# Fitting a nanobody to the helices of an anti-sigma factor antagonist

The helical face of this bacterial anti-sigma factor antagonist mixes greasy side chains with serine, threonine, glutamine and histidine. A binder has to cover the nonpolar surface without stranding polar groups that would otherwise bond to water. The binder here is a nanobody, and its structures and every reported effect on binding come from computation, not experiment. Residues are numbered sequentially along each chain, not by an antibody scheme.

Target sequence: MQGFQVKVEIDNPNAVFNMNGDLTHESQKRMLDAYEKVVSSKMQNILLDFSHVDYINSAGMSVIITILTKAQNAQQALFACGLSQHFQKIFDMVGLLKYMPHYDTKDEAMKNI

Starting nanobody: QVQLQESGGGLVQAGGSLRLSCAASGSIVSDSLMGWYRQAPGKQREFVAISVGEATLLAGSVKGRFTISRDNAKNTVYLQMNSLEPEDTAVYYCNVLLGFDIYWGQGTQVTVSA

Predicted complex (target, then binder):
């Protein structure tokens, strides 16, 4: 299937969202459906892996913030890895990195969450 | 290219409420990220709230007391601040992210007296 994809890896108490493609309005359904799997499984930590995400627009950021808000309401912690330096700067400037700490790689994140 | 004007700040007693407005001039799309931030004297600017599309996020320190909303027809974002505490005293700034550029307003002072 072409377009945005997300694969959820569950390693209790952690879930990893392995994203591939662009984060835009068209990625919303797949991302929210993936999050519902994590809610059903009562995961404590969610890691968003951006290493295969080259583009994020404001609609994509809306999806990420929706998931962050849902995670906070469910007392889950959200983390990020693999953002380009460009998007790390944007996420930092808008204040998201305080609420979604960033690691360079998935392996580094998994050691520290 | 875009200019932001905050309003609605002022002096209020603890427990009181204020509503801040941030009007944007120029082209703002309904799914632009707009946010509220604050800076108290001697502190770094800190995140307060974000609105993007239908999503919102509030800082933990203000969750349950503040609400962010927007009126896309007026290109305006609002911050409703209830149950204000002296610790909420700061200059409040709004911003908008257009593409990958952030535009800031000039700020509006909020002072909460004990």
């Amino acid at each position: 299937m072409q377009g945005f994809q997300v694969k959820v890896e569950i390693d209790n108490p952690n879930a990893v969202f392995n994203m591939n493609g662009d984060l835009t309005h068209e990625s919303q359904k797949r991302m929210l459906d993936a999050y519902e799997k994590v809610v059903s499984s009562k995961m404590q930590n969610i890691l968003l892996d951006f290493s295969h995400v080259d583009y994020i627009n404001s609609a994509g950021m809306s999806v990420i913030i929706t998931i962050l808000t849902k995670a906070q309401n469910a007392q889950q912690a959200l983390f990020a890895c693999g953002l380009s330096q460009h998007f790390q700067k944007i996420f930092d400037m808008v204040g998201l990195l305080k609420y979604m700490p960033h690691y360079d790689t998935k392996d580094e994140a998994m050691k520290n969450i | 290219q875009v200019q932001l004007q905050e309003s609605g700040g002022g002096l209020v007693q603890a427990g009181g409420s204020l509503r801040l407005s941030c009007a944007a001039s120029g082209s703002i799309v309904s799914d632009s990220l707009m946010g509220w931030y604050r800076q108290a004297p001697g502190k770094q600017r800190e995140f307060v709230a974000i609105s993007v599309g239908e999503a919102t996020l509030l800082a933990g320190s203000v969750k349950g007391r503040f609400t962010i909303s927007r009126d896309n027809a007026k290109n305006t974002v609002y911050l409703q601040m209830n149950s204000l505490e002296p610790e909420d005293t700061a200059v409040y700034y709004c911003n908008v992210l257009l593409g990958f550029d952030i535009y800031w307003g000039q700020g509006t002072q909020v002072t909460v007296s004990a």

Each mutant changes one nanobody residue in the best design so far and is compared with that design.

## CDR2 and CDR1

Does L to R at position 57 tighten or loosen the modelled complex? It loosens it greatly. In CDR2, L57 rests on the target's L68. Arginine also reaches I65 and Y99 and hydrogen-bonds to Q72, but the nanobody's D31 and T56 lose their bonds to target S58 and T69. A charge beside this greasy patch may cost more than the added contacts repay.

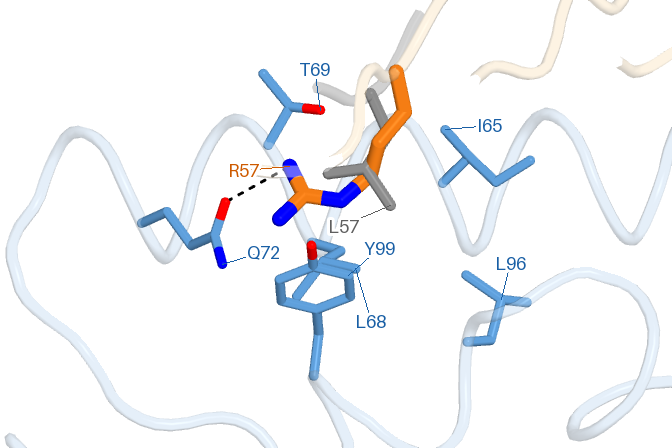
L to R at position 57, with the old side chain gray, the new one orange and target residues, including I65, L68, Q72 and Y99, blue. In every panel, a dashed line is a polar contact in that particular model; the text follows the consensus of the predictions, so the two can differ.

Does the nanobody bind better with L to I at position 33? No, it is predicted to bind worse. This CDR1 leucine spans the target's M61 and V94, while isoleucine holds only M61, and nanobody D31 loses one bond to S58. Branching nearer the backbone probably leaves V94 out of reach.

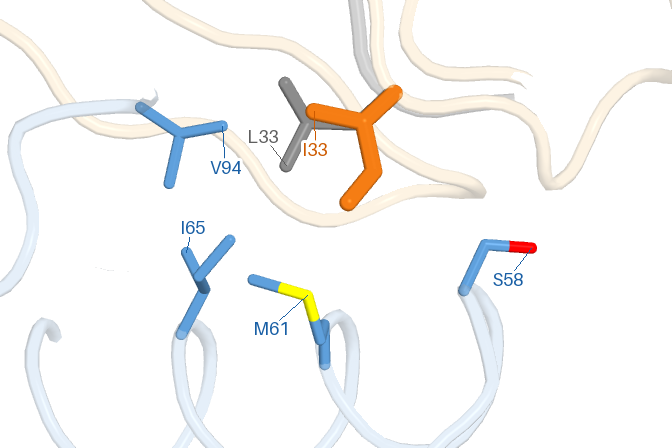
L to I at position 33, with target S58, M61, I65 and V94.

Should I worry about L to Q at position 57? Yes, binding is predicted to worsen sharply. Glutamine gives up the target's L68 for hydrogen bonds to T69 and Q72, while the backbone of nanobody T56 lets go of T69. As with arginine, polar bonds seem a poor substitute for a nonpolar side chain here. The starting design remains the best so far.

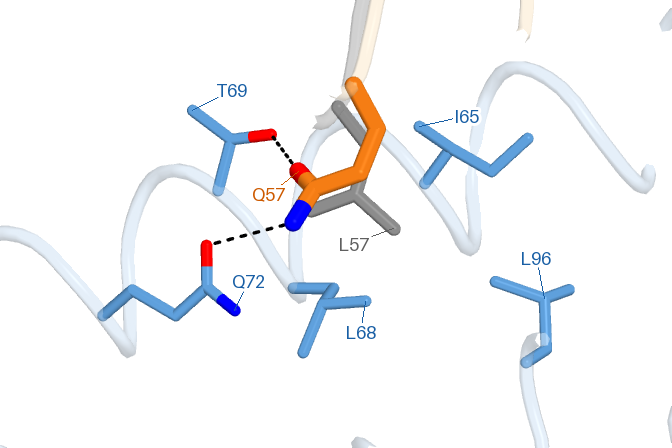
L to Q at position 57, with target L68, T69 and Q72.

## CDR3 and CDR2

Is predicted binding better after L to I at position 97, or not? It is worse. In CDR3, L97 only grazes the target's M61 and I90, and isoleucine grazes V94 instead. The backbone of nanobody G60 even gains a bond to target Y99, so the contacts do not explain the loss.

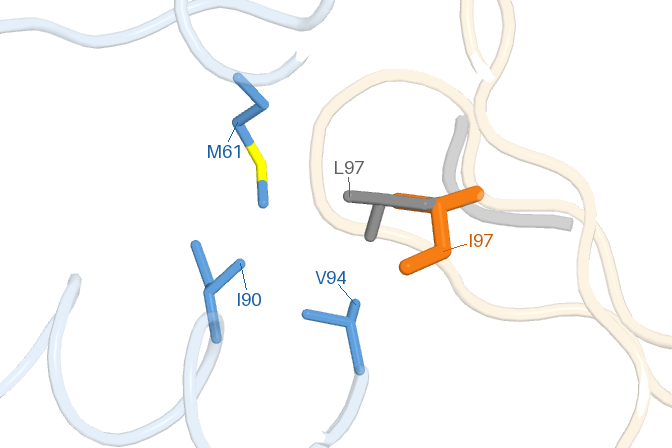
L to I at position 97, with target M61, I90 and V94.

Would G to L at position 53 make the nanobody stick better? Yes, it improves modelled binding, and the mutation is kept. Glycine in CDR2 hardly meets the target's S62, whereas leucine lies against both A59 and S62. Nanobody D31 trades one hydrogen bond to S58 for close packing. The gain likely comes from covering helix surface that glycine leaves bare.

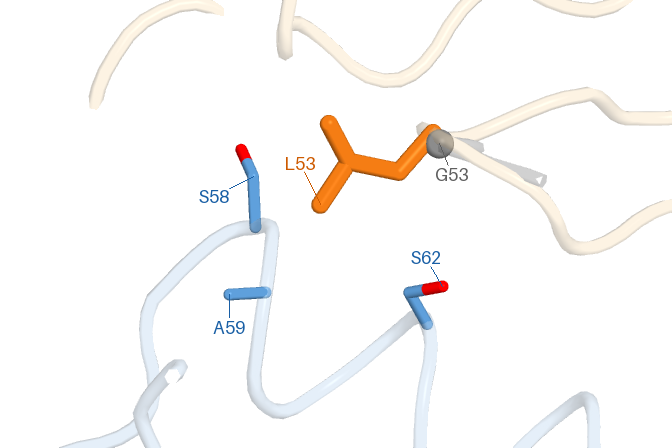
G to L at position 53, with target S58, A59 and S62.

In the model, does F to D at position 100 tighten or loosen the complex? Neither, so F100 stays. This CDR3 ring leans on the target's H86, F87 and I90. Aspartate touches only H86 but hydrogen-bonds to it, which apparently offsets the lost packing.

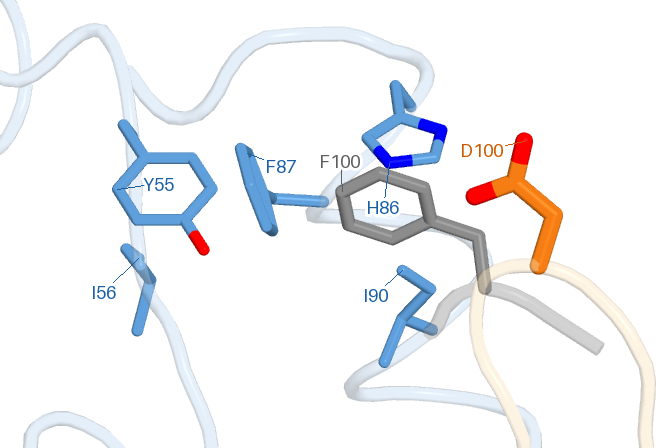
F to D at position 100, with target H86, F87 and I90.

Does the nanobody bind better with L to F at position 57? Yes, it is predicted to, and this becomes the best design so far. Where leucine meets only the target's L68, the ring covers L68, T69, Q72 and Y99, and nanobody I50 gains contact with V94. Phenylalanine plausibly suits the patch because it adds breadth without a polar group.

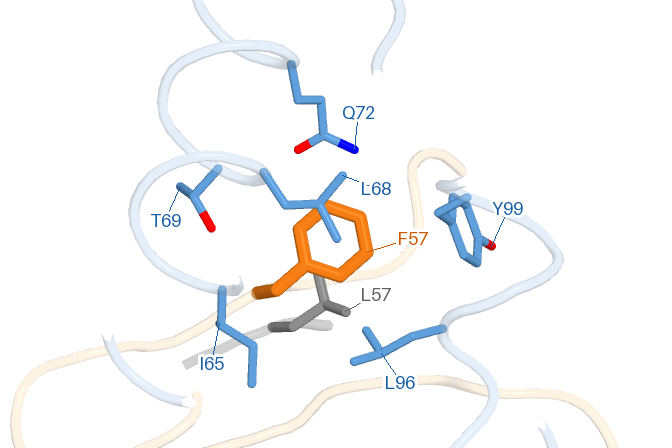
L to F at position 57, with target L68, T69, Q72 and Y99.

With F57 in place, should I worry about F to D at position 100? No, it should enhance predicted binding, and D100 is carried forward with L53 and F57. Aspartate again bonds to the target's H86 and packs against it. In this background F100 touches H86 and I90 but no longer F87, so there may be less to lose by removing the ring.

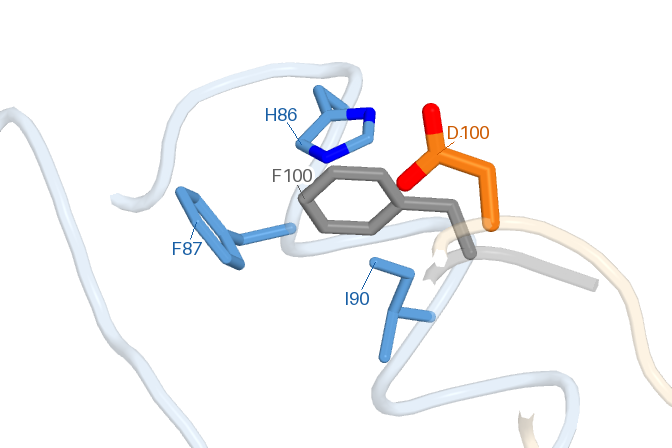
F to D at position 100 in the F57 design, with target H86, F87 and I90.

## Along CDR2

Is binding better after L to S at position 58, or not? It is essentially unchanged in the model, so leucine stays. Nanobody L58 bonds to the target's Q72 through its backbone, while serine only brushes Q72. That bond seems to count for little.

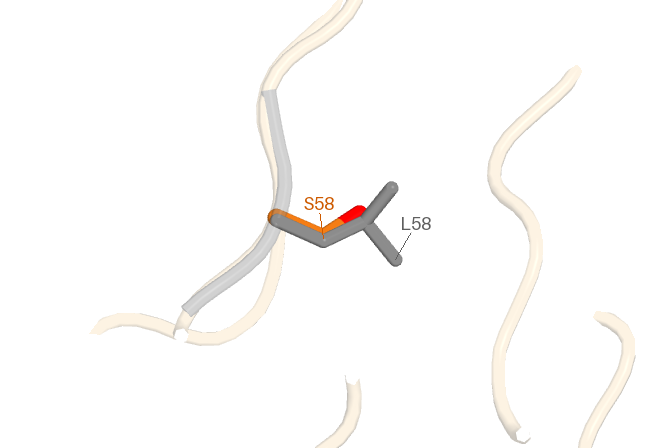
L to S at position 58, with no target residue near enough to draw.

Would L to F at position 58 help the nanobody stick? No, predicted binding stays roughly where it was, and the mutation is dropped. The backbone bond to target Q72 again gives way to a faint touch. With small and large replacements behaving alike, this side chain probably lies outside the interface.

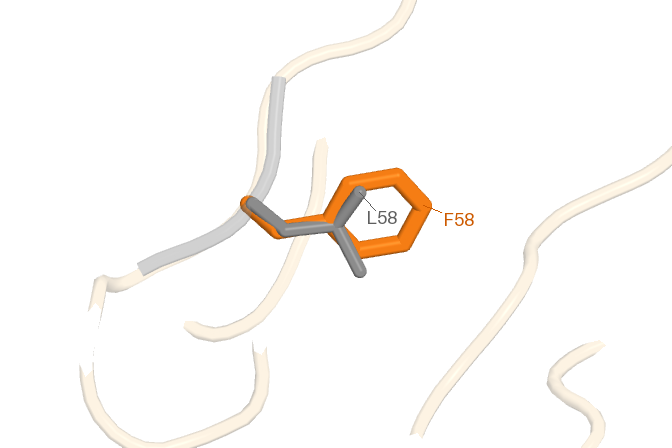
L to F at position 58, with no target residue near enough to draw.

Does V to T at position 52 tighten or loosen the computed complex? It loosens it considerably. Valine sits against the target's S58 and S62 and bonds to S62 through its backbone. Threonine bonds to S62 through its side chain and shifts from S58 to I65. Despite some new contacts nearby, nanobody D31, L33 and L53 lose their packing on S58, V94 and A59, respectively. The two side chains are similar in shape, so the hydroxyl may be pulling the loops out of position.

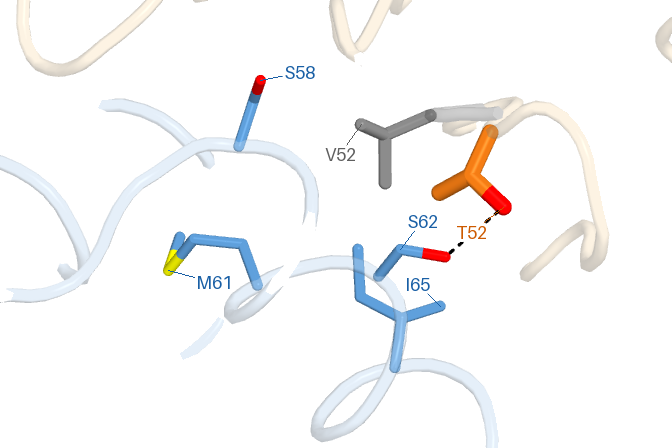
V to T at position 52, with target S58, M61, S62 and I65.

Does the nanobody bind better with F to M at position 57? No, the prediction is worse, and F57 stays. Methionine keeps the target's L68 and Y99 but misses T69 and Q72. Nanobody L33 and I50 also lose M61 and V94, respectively, and framework K63 loses its bond to Q72. A flexible chain apparently cannot match the ring's coverage.

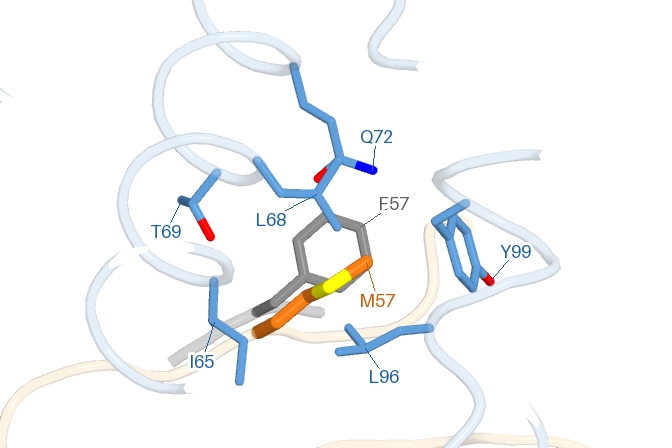
F to M at position 57, with target L68, T69, Q72 and Y99.

## CDR3 and the edge of CDR2

Should I worry about L to I at position 98? No, it seems to leave modelled binding alone, and it is not kept. Neither side chain makes lasting contact with the target from this CDR3 position.

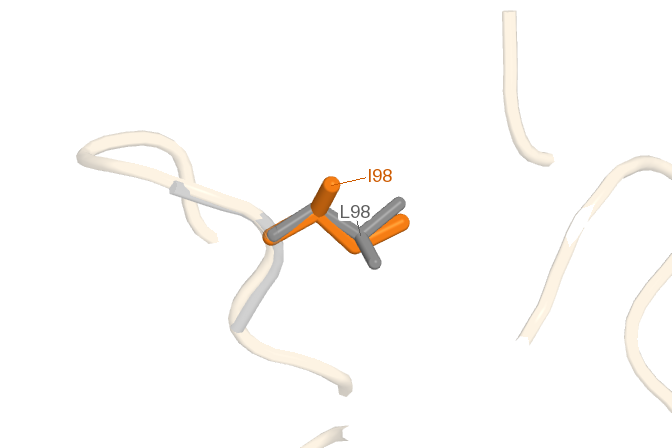
L to I at position 98, with no target residue near enough to draw.

Is predicted binding better after L to N at position 97, or not? It is much worse. By now L97 rests on the target's I90, and asparagine meets V94 instead. Nanobody D100 loses H86 entirely, and L33 loses M61. A short polar side chain on this greasy surface may unsettle CDR3.

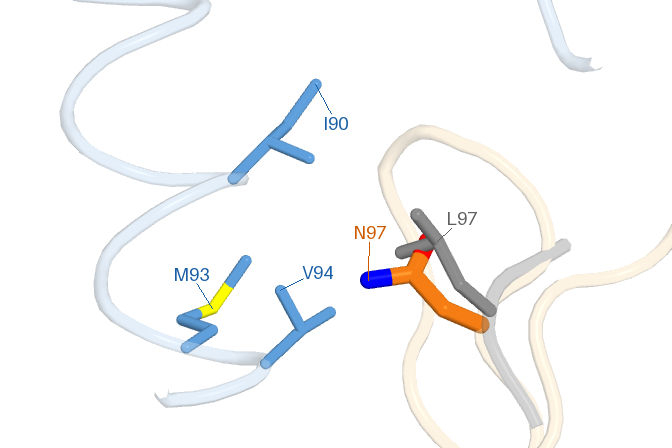
L to N at position 97, with target I90, M93 and V94.

Would L to Q at position 97 make the nanobody stick better? No, it weakens computed binding, though less than asparagine does. Glutamine keeps the contact with target I90, and nanobody V52 gains M61, but an amide probably suits this surface poorly. Since isoleucine also fell short earlier, leucine's shape may matter along with its greasiness, and L97 stays.

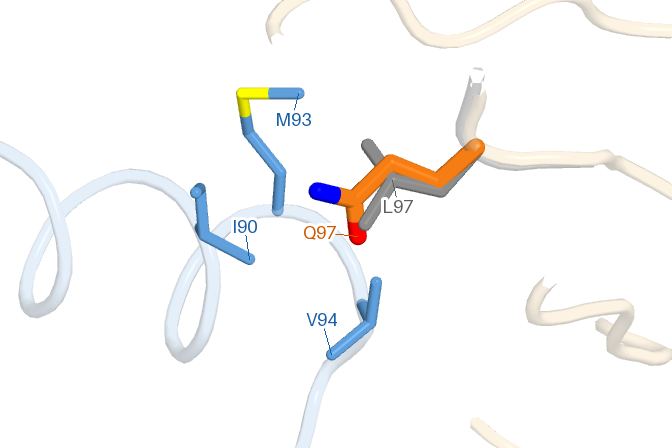
L to Q at position 97, with target I90, M93 and V94.

In the model, does A to M at position 59 tighten or loosen the complex? Neither, so alanine stays. At this edge of CDR2, both side chains merely skim the target's Q72 and Y99. Nanobody K63 stops packing against Q72, at no evident cost.

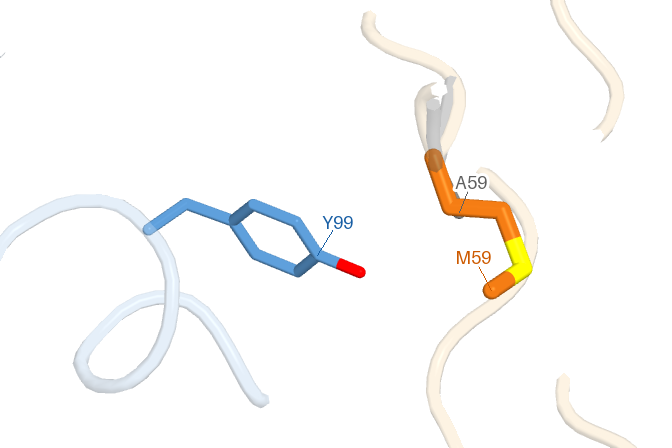
A to M at position 59, with target Y99.

Does the nanobody bind better with I to W at position 102? No, it is predicted to bind far worse. In CDR3, I102 sits on the target's M93, and tryptophan adds V94. Nanobody Y37, F47 and G60 gain contacts, but L33 loses M61, F57 loses T69 and K63 loses its bond to Q72. The bulky ring may tilt the nanobody out of its fit.

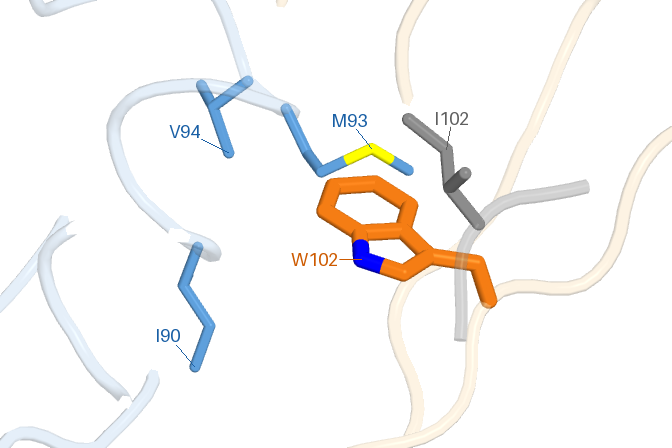
I to W at position 102, with target I90, M93 and V94.

Should I worry about D to L at position 100? Yes, binding is predicted to worsen, so D100 stays. Leucine still lies against the target's H86 but cannot hydrogen-bond to it, which suggests that the bond is what makes aspartate useful.

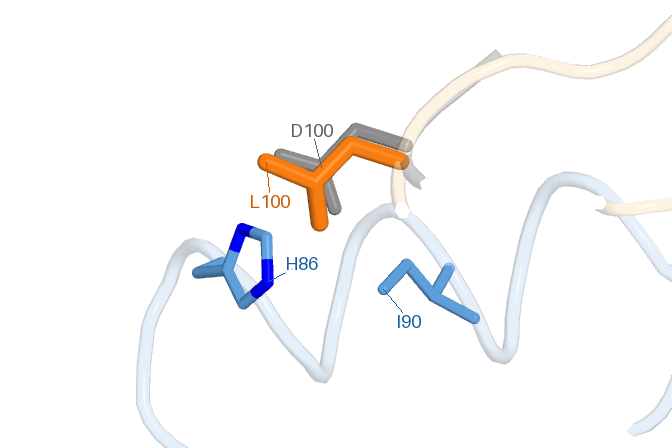
D to L at position 100, with target H86 and I90.

## The whole interface

The best design overall combines G to L at position 53, L to F at position 57 and F to D at position 100. It is predicted to bind far better than the starting nanobody, with a confidently modelled interface.

Final nanobody: QVQLQESGGGLVQAGGSLRLSCAASGSIVSDSLMGWYRQAPGKQREFVAISVLEATFLAGSVKGRFTISRDNAKNTVYLQMNSLEPEDTAVYYCNVLLGDDIYWGQGTQVTVSA

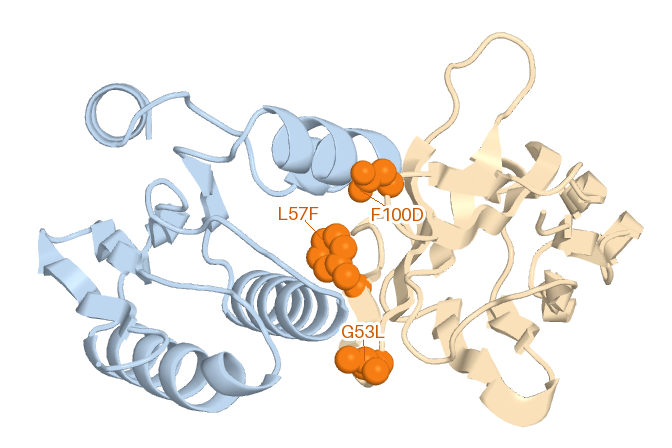
The final complex, with the target pale blue, the nanobody pale orange and the side chains that differ from the start as orange spheres.

What does this target want from a binder? The predictions favor closely fitted nonpolar side chains across the helices. In CDR2, that means valine at 52 against the target's S58 and S62, leucine at 53 over A59 and S62, and phenylalanine at 57 across L68, T69, Q72 and Y99. Elsewhere, they favor leucine at 33 spanning target M61 and V94, leucine at 97 on I90 and isoleucine at 102 on M93. The polar exception is aspartate at 100, bonded to target H86, whose advantage appears only once F57 is present.

The predictions discourage polar side chains at nanobody positions 52, 57 and 97, even ones that form new hydrogen bonds. They also discourage isoleucine at 33 or 97 and the bulk of tryptophan at 102. Positions 58, 59 and 98 tolerate the mutations tried but gain nothing from them.